Tuning a nanobody against a phage-related protein from Cytophagales

The starting design is a 122-residue nanobody that lays its CDR3 loop against a largely hydrophobic patch of a phage-related protein from Cytophagales, while CDR2 rests along a neighboring helix. All structures and binding outcomes here are computed predictions, and none has been measured experimentally.

Target sequence: MAIFALQEIEEIKGKIKFFFLTIDGESQFEAFEAQIRTEGNLSSELVTVQVRMQEMAEMRNPMPQTKCRDLTPKNDPVKEYELKTKHLRVYLIHEEHRGRIVVLAGKKGTQPKDIKKFRKLKEAYLNSKQA

Starting nanobody: QVQLVESGGGLVQAGGSLRLSCAASGRTSSIHEVGWFRQAPGKERDIVAAILSGSGKTYYADSVKGRFTISRDNAKNTVYLQMNSLKPEDTAVYYCNAKLGLLILTDSYDSWGQGTQVTVSS

Backbone model:
């Protein structure tokens, strides 16, 4: 049984709190970050991801679609967002009374697979709270 | 603050092995990741390997995959880099660094120790 937890991202300052979803103590974003950094070729876009998260945390208005896409399925009360850089994608949910929860990140080229994994993790996290 | 001290460098023949150590002290509970970096003369400092403090999952640059192994001993607050099948192009000063924040920030990697020299002769 996977253990889900939230780890607040204190580096992101703003009106909306940000969290990493951890699964058995591991944030999927931290794992992705380490992968990207060791590969080297997209490391500068990790800084852009931080800027996008900071912009989201500070804004009351929607971000432009070039920076953020709403993925929320019809009639789903838990909002889904995709933060975008040129080559990277970050998948988040919004949980009422908490804020933005960073679930998964990936490269543009693996987007269909990543969205599928993101939704599986979203449902597993939400189901873990009902117990 | 976190203090990092590297050791274990030296001169070795091509094909040989070395084991580097990175001993951590201070606020070690704030460490999210430890990375090994290297810098050859006239080149930029490049990441070699990383280990996540929570899960212990490891990552490697393509140039060292299969030859280098990063590991940790939590009881000693020490991270190791086992370097096998060394090549002359592995010659560099090796540094370890601890990532203290959850996001990549330049100041998470701006505290570099003295480093340890690794020289691989042909």
């Amino acid at each position: 049984m996977a253990i889900f937890a939230l780890q607040e991202i204190e580096e992101i300052k703003g009106k909306i709190k940000f969290f990493f979803l951890t699964i058995d103590g591991e944030s999927q974003f931290e794992a992705f970050e380490a992968q990207i950094r060791t590969e080297g070729n997209l490391s500068s876009e990790l800084v852009t991801v931080q800027v996008r998260m900071q912009e989201m945390a500070e804004m009351r208005n929607p971000m432009p679609q070039t920076k953020c896409r709403d993925l929320t399925p019809k009639n789903d009360p838990v909002k889904e967002y995709e933060l975008k850089t040129k080559h990277l994608r970050v998948y988040l949910i919004h949980e009422e009374h908490r804020g933005r929860i960073v679930v998964l990140a990936g490269k543009k080229g693996t987007q269909p697979k990543d969205i599928k994994k993101f939704r599986k993790l979203k449902e597993a996290y939400l189901n873990s709270k009902q117990a | 603050q976190v203090q990092l001290v590297e050791s274990g460098g030296g001169l070795v023949q091509a094909g040989g092995s070395l084991r580097l150590s990175c001993a951590a002290s201070g606020r070690t509970s704030s460490i999210h990741e430890v990375g090994w970096f290297r810098q050859a003369p006239g080149k930029e400092r490049d990441i070699v390997a990383a280990i996540l403090s929570g899960s212990g999952k490891t990552y490697y640059a393509d140039s060292v995959k299969g030859r280098f192994t990063i590991s940790r001993d939590n009881a000693k607050n020490t991270v190791y880099l086992q370097m096998n099948s060394l090549k002359p192009e592995d010659t560099a000063v090796y540094y370890c660094n601890a990532k203290l924040g959850l996001l990549i920030l330049t100041d998470s990697y701006d505290s570099w120790g003295q480093g340890t020299q690794v020289t691989v002769s042909s």

Numbering runs sequentially along each chain, with no antibody scheme. In CDR3, binder residues L102 to L105 cover a surface that includes the target's I9, I12, F20, F29, L46 and Q50. In CDR2, binder L52, S55 and Y59 follow the target from E26 to T38, and framework I47 leans on target R37 and T38. Salt bridges join binder E33 to target R37 and binder K99 to target E33. Each step mutates the binder, starting from the best design so far, and is compared with that design.

Step 1 is Y to Q at position 109, a CDR3 tyrosine with no lasting contact to the target. The modelled interaction gets far weaker, and the mutation is dropped. The variant has no reliable placement on the target. An effect on loop shape is possible, but the contacts don't explain the loss.

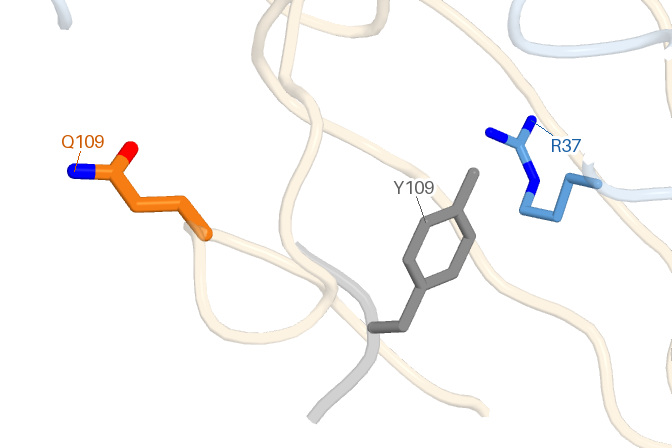
Y to Q at position 109 overlaid on the earlier pose near target R37, with the old side chain gray, the new one orange and target residues blue. These views use one predicted model apiece and draw its polar contacts as dashes; some don't hold up in repeat predictions, and the text doesn't count them.

Step 2 tries L to I at position 103, where the leucine nestles among target I9, I12, F20, F29 and Q50. This variant is predicted to bind much worse, and its position on the target becomes uncertain. Isoleucine is just as greasy but branches closer to the backbone, so the trouble may be shape.

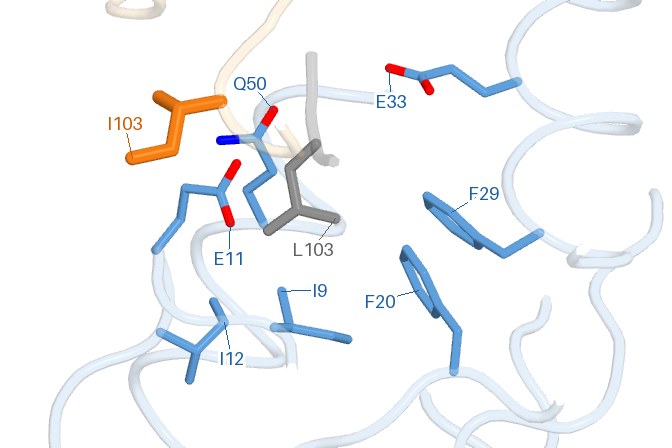
L to I at position 103 overlaid on the earlier pose, with target I9, I12, F20, F29 and Q50.

In step 3 the mutation is L to V at position 105, whose side chain lies against target Q50. Predicted binding falls sharply, so the leucine stays. Again no dependable pose emerges. Valine is a carbon shorter and may not reach the target helix well enough.

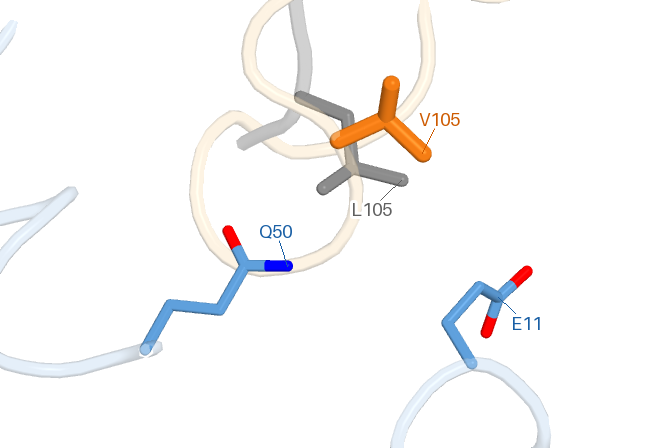
L to V at position 105, with target E11 and Q50.

Step 4 makes D to F at position 110, a CDR3 aspartate that has no regular partner on the target. The modelled interaction gets much stronger, and this becomes the best design so far. F110 stays clear of the target too, although binder L103 gains a backbone hydrogen bond to target E11. The benefit is presumably indirect: the ring might support the loop, or losing a negative charge might help near an acidic surface.

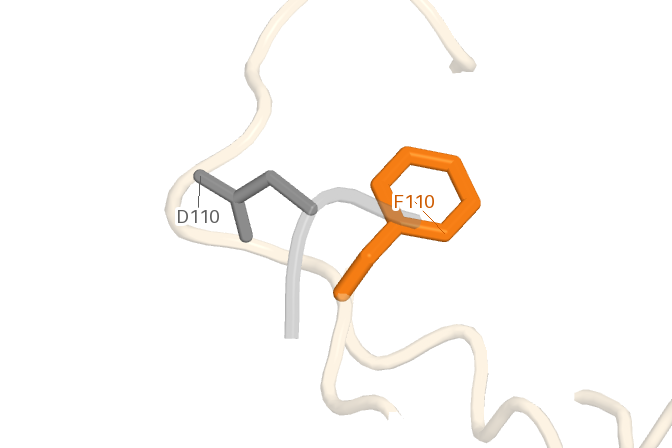
D to F at position 110, with the old binder overlaid on the new pose and no target residue close enough to draw.

Step 5 is L to F at position 52, the CDR2 residue resting on target A31. The result is predicted to bind far worse and is discarded. The ring spreads over target E30, A31 and A34, and binder K57 reaches target E26. However, binder Y59 loses target T38, and binder K99 ends up near the like-charged target R37. The extra bulk probably shifts how the nanobody sits on the helix.

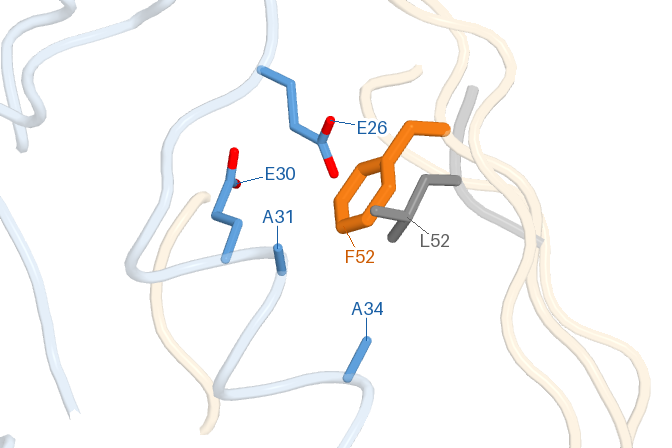
L to F at position 52, with target E26, E30, A31 and A34.

Step 6 combines L to G at position 52, T to D at position 106 and Y to S at position 109. Here L52 touches target A31, T106 makes no consistent contact, and Y109 now leans on target E11. Together the mutations leave the modelled interaction far weaker, with no trustworthy pose. Stripping away the leucine or adding an acid could each hurt, but their effects can't be separated.

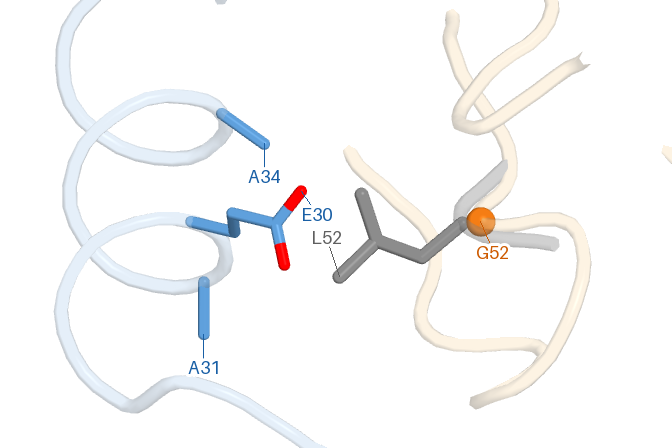
L to G at position 52 overlaid on the earlier pose, with target E30, A31 and A34.

Step 7 brings H to T at position 32, S to N at position 55 and K to V at position 99. H32 grazes target Q7 and E30, S55 touches target E26 and shares a backbone hydrogen bond with it, and K99 pairs with target E33. The combination is predicted to bind much worse, and it cannot be placed with confidence. Valine can't form the lysine's salt bridge, which makes it a plausible suspect, though it isn't tested alone.

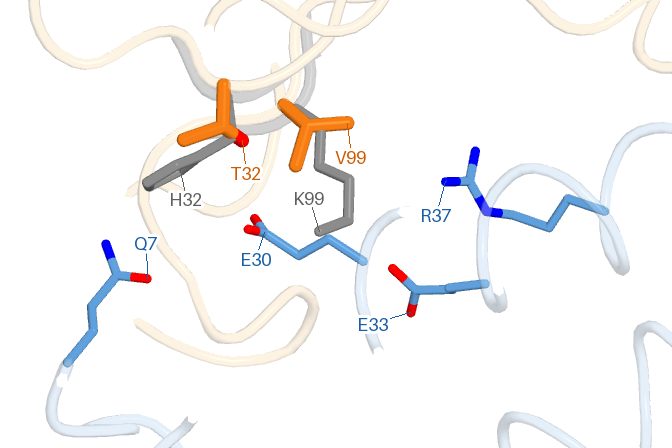
H to T at position 32 and K to V at position 99 overlaid on the earlier pose, with target Q7, E30, E33 and R37.

Step 8 is L to N at position 103. The leucine currently contacts target I9, I12, F29 and Q50, and its backbone bonds to target E11. Predicted binding is about unchanged, and the leucine is kept. N103 only brushes target E11 and F20. Binder L102 trades target I9 and its backbone bond to E11 for contact with E30, and binder L105 loses a backbone bond to target Q50. The loop seems to find another arrangement, but the contacts don't explain why asparagine is tolerated when isoleucine, tried before F110 arrived, is not.

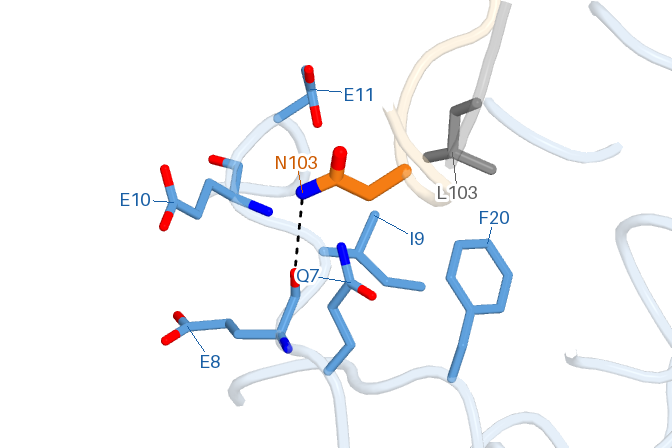
L to N at position 103, with the old binder overlaid on the new pose near target I9, E11 and F20.

Step 9 tries L to K at position 52, again replacing the contact with target A31. The modelled interaction weakens greatly. The lysine lies against target E30 but also comes close to target R37, and binder Y59 slips off target Q35 and T38. Charge repulsion may contribute, and as with phenylalanine, a larger residue here appears to disturb Y59.

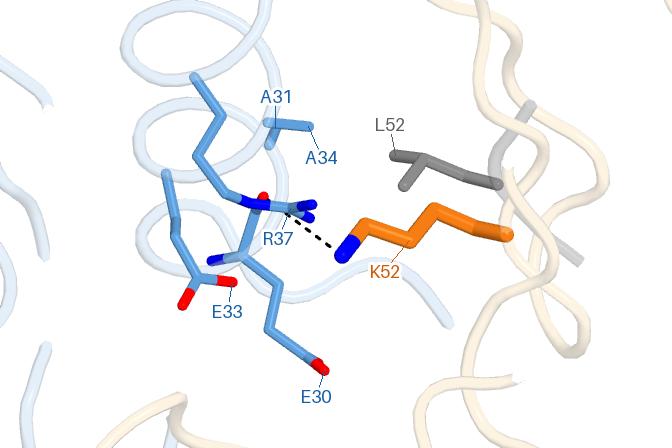
L to K at position 52, with target E30, A31, A34 and R37.

Step 10 makes H to R at position 32, the CDR1 residue that only skims target Q7 and E30. This one is predicted to bind better and is carried forward. R32 hydrogen-bonds to target Q7 and lies along target E30 in a salt bridge, while binder K99 also picks up E30. Arginine's reach and dependable positive charge likely turn a glancing contact into a useful one.

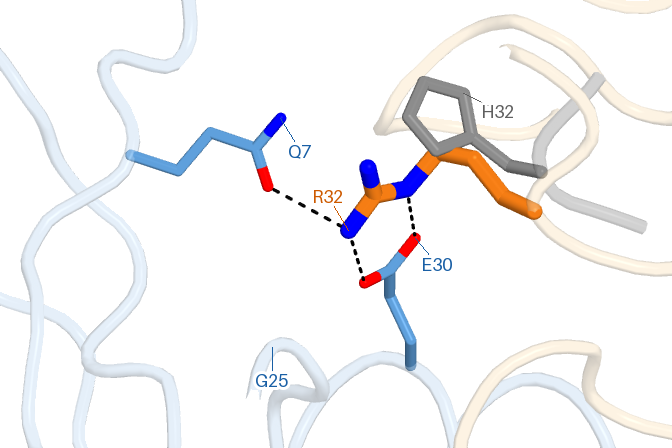
H to R at position 32, with target Q7, G25 and E30.

In step 11 it is Y to W at position 59. The tyrosine covers target A31, A34, Q35 and T38 and hydrogen-bonds to the backbone of A31. With tryptophan the modelled interaction is far weaker, so the tyrosine remains. W59 covers the same residues without the hydrogen bond, and binder R32 fits less closely against target E30. The wider ring or the missing hydroxyl could be responsible.

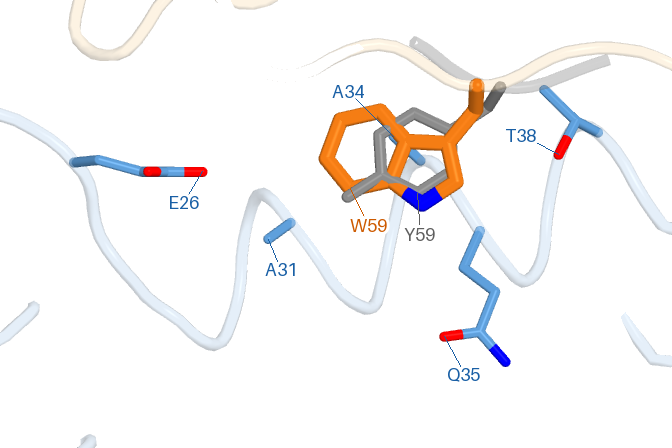
Y to W at position 59, with target A31, A34, Q35 and T38.

Step 12 is S to D at position 108, a CDR3 serine with no persistent target contact. The prediction hardly moves, and the mutation is not adopted. The aspartate finds no partner either, which suggests this position has little to do with the interface.

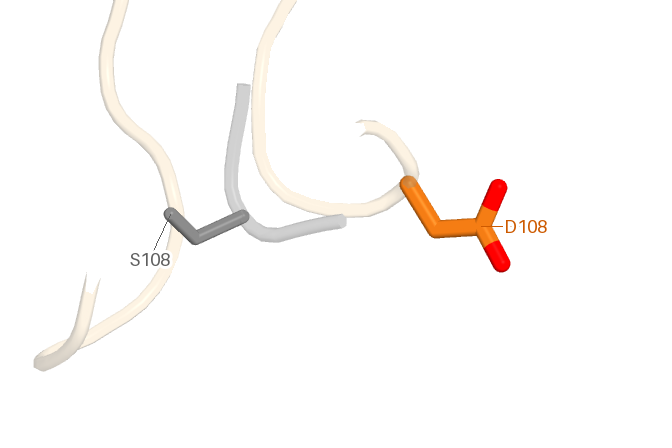
S to D at position 108, with the old binder overlaid on the new pose and no target residue within drawing range.

Step 13 combines L to P at position 102, I to E at position 104 and Y to S at position 109. L102 touches target Q7, I9 and F20 with a backbone bond to E11, I104 sits against target E33 and L46, and Y109 is now off the target. The variant is predicted to bind far worse. P102 contacts target I9, E11 and F20 but loses the backbone bond. E104 gains a salt bridge to target R37 and a backbone bond to Q50, yet it leaves L46 and crowds the like-charged target E33. S109 stays out of contact. Proline's missing amide hydrogen and the adjacent acids are both possible causes.

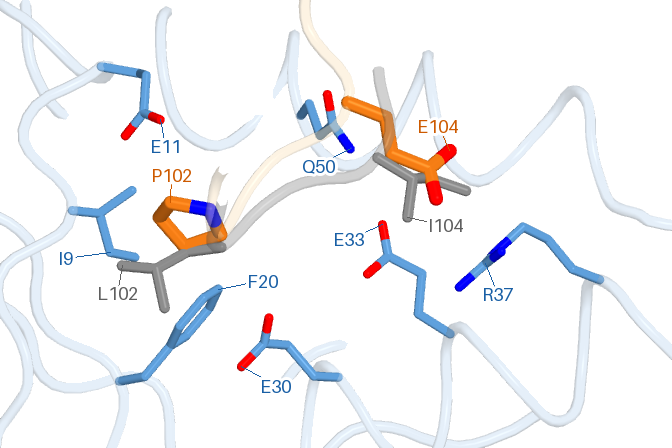
L to P at position 102 and I to E at position 104, with target I9, E11, F20, E33, R37 and Q50.

Step 14 has V to M at position 34, I to Y at position 104 and T to S at position 106. Of the old residues only I104 holds steady contacts, with target E33 and L46. The modelled interaction stays about level, and none of the mutations is kept. Y104 lies against target E33 and R37 with a backbone bond to E33, M34 and S106 remain off the target, and binder R32 loosens against target E30. There appears to be room for a ring at position 104, at least in this combination.

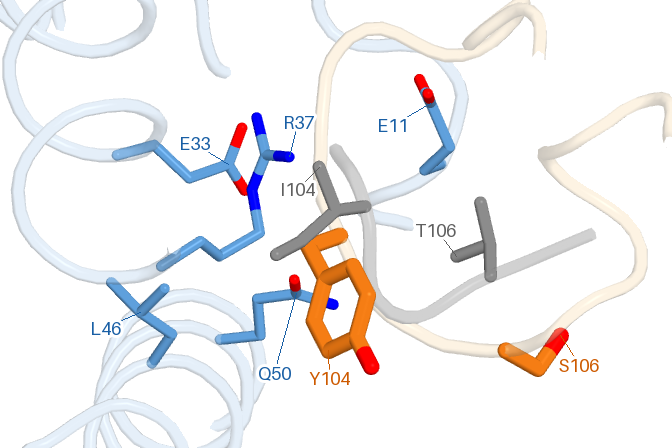
I to Y at position 104 and T to S at position 106, with target E33, R37, L46 and Q50.

Step 15 makes G to R at position 54, L to I at position 105 and Y to S at position 109. G54 just grazes target E26, L105 rests on target V47 and Q50, and Y109 has no stable contact. The modelled interaction gets stronger, and all three mutations join the best design so far. R54 lies against target E26, I105 keeps the leucine's partners, and S109 brushes target E11. Binder R32 gains a hydrogen bond to the backbone of target G25, and binder L103 gains target F20. In exchange, binder Y59 loses its hydrogen bond to target A31, K99 its salt bridge to target E30, and R32 its close fit against E30. Arginine beside a glutamate makes chemical sense, but no single mutation can be credited. The result does show that tyrosine is not essential at position 109, nor is the Y59 hydrogen bond.

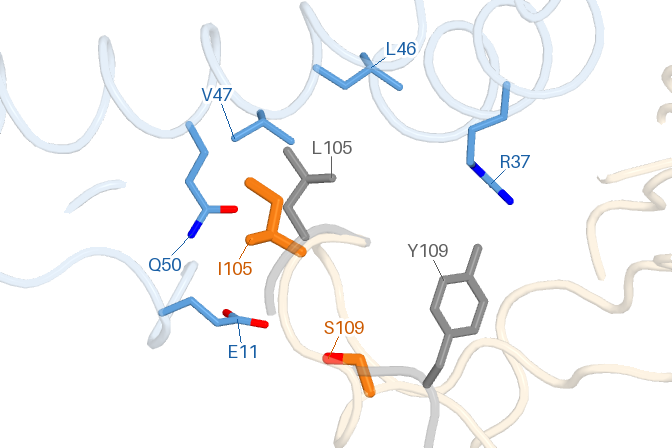
L to I at position 105 and Y to S at position 109, with target E11, L46, V47 and Q50.

Step 16 tries R to K at position 32, L to A at position 103 and I to Y at position 105. R32 bonds to target Q7, G25 and E30, L103 touches target I9, I12, F20 and Q50, and I105 meets target V47 and Q50. The set is predicted to bind worse and is dropped. K32 only skims target Q7 and E30, A103 loses steady contact, and Y105 shifts onto target R37, L46 and V47. Binder R54 adds target G25. The lost polar network and the vacated hydrophobic patch may both count.

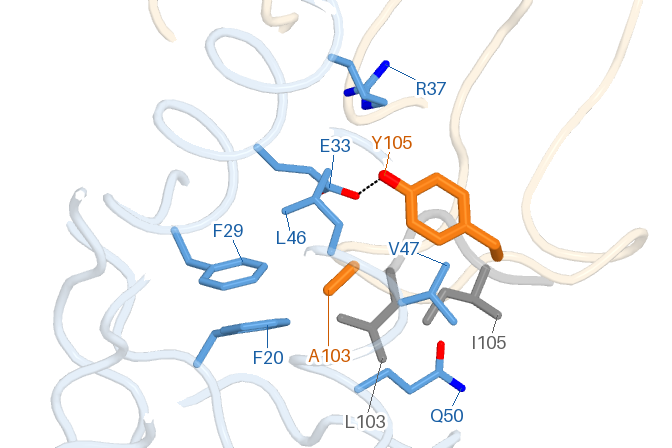
L to A at position 103 and I to Y at position 105, with target F20, R37, L46, V47 and Q50.

Step 17 is L to I at position 52, I to G at position 104 and S to R at position 109. L52 touches target E26 and A31, I104 lies against target E33, R37 and L46 with a backbone bond to E33, and S109 grazes target E11. The modelled interaction gets weaker, so these are not kept. I52 makes only glancing contacts, G104 retains just the backbone bond, and R109 finds no partner. Binder R54 moves from target E26 to G25, while R32 and S55 lose their backbone bonds to target G25 and E26. Binder K99 regains target E30 and L102 its backbone bond to target E11, apparently not enough to offset the lost packing.

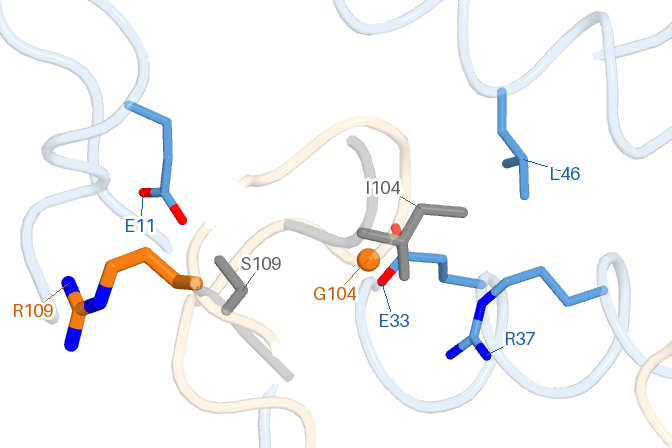
I to G at position 104 and S to R at position 109, with target E11, E33, R37 and L46.

The best design overall comes from step 15. It carries R32, R54, I105, S109 and F110, has a confidently modelled interface, and is predicted to bind far better than the start.

Final nanobody: QVQLVESGGGLVQAGGSLRLSCAASGRTSSIREVGWFRQAPGKERDIVAAILSRSGKTYYADSVKGRFTISRDNAKNTVYLQMNSLKPEDTAVYYCNAKLGLLIITDSSFSWGQGTQVTVSS

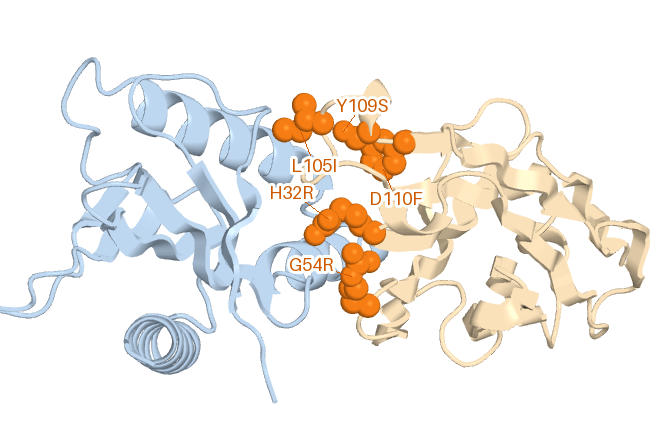
The final complex, with the target pale blue, the binder pale orange and the side chains that differ from the start as orange spheres.

For this target, the predictions favor an aliphatic CDR3 tip. Binder L102 and L103 cover the patch around target I9, I12 and F20, I104 reaches target L46, and leucine or isoleucine at position 105 meets target V47 and Q50. The tip has some latitude, since asparagine at 103 and a combination with tyrosine at 104 come out about even. Along the target helix, the predictions favor leucine at binder position 52 and tyrosine at 59.

Around these contacts, the favored designs match the target's charges, with binder R32 at target E30, K99 at target E33 and binder E33 at target R37. Binder R54 and S55 sit by target E26, although the arginine's own contribution is unproven. Phenylalanine is strongly favored over aspartate at binder position 110, despite making no steady contact.

The single mutations to avoid are phenylalanine or lysine at binder position 52, tryptophan at 59, isoleucine at 103, valine at 105 and glutamine at 109. On weaker evidence from combined mutations, the predictions also discourage proline at 102, an acid at 104, removing the lysine at 99, and trimming the hydrophobic contacts down to alanine or glycine.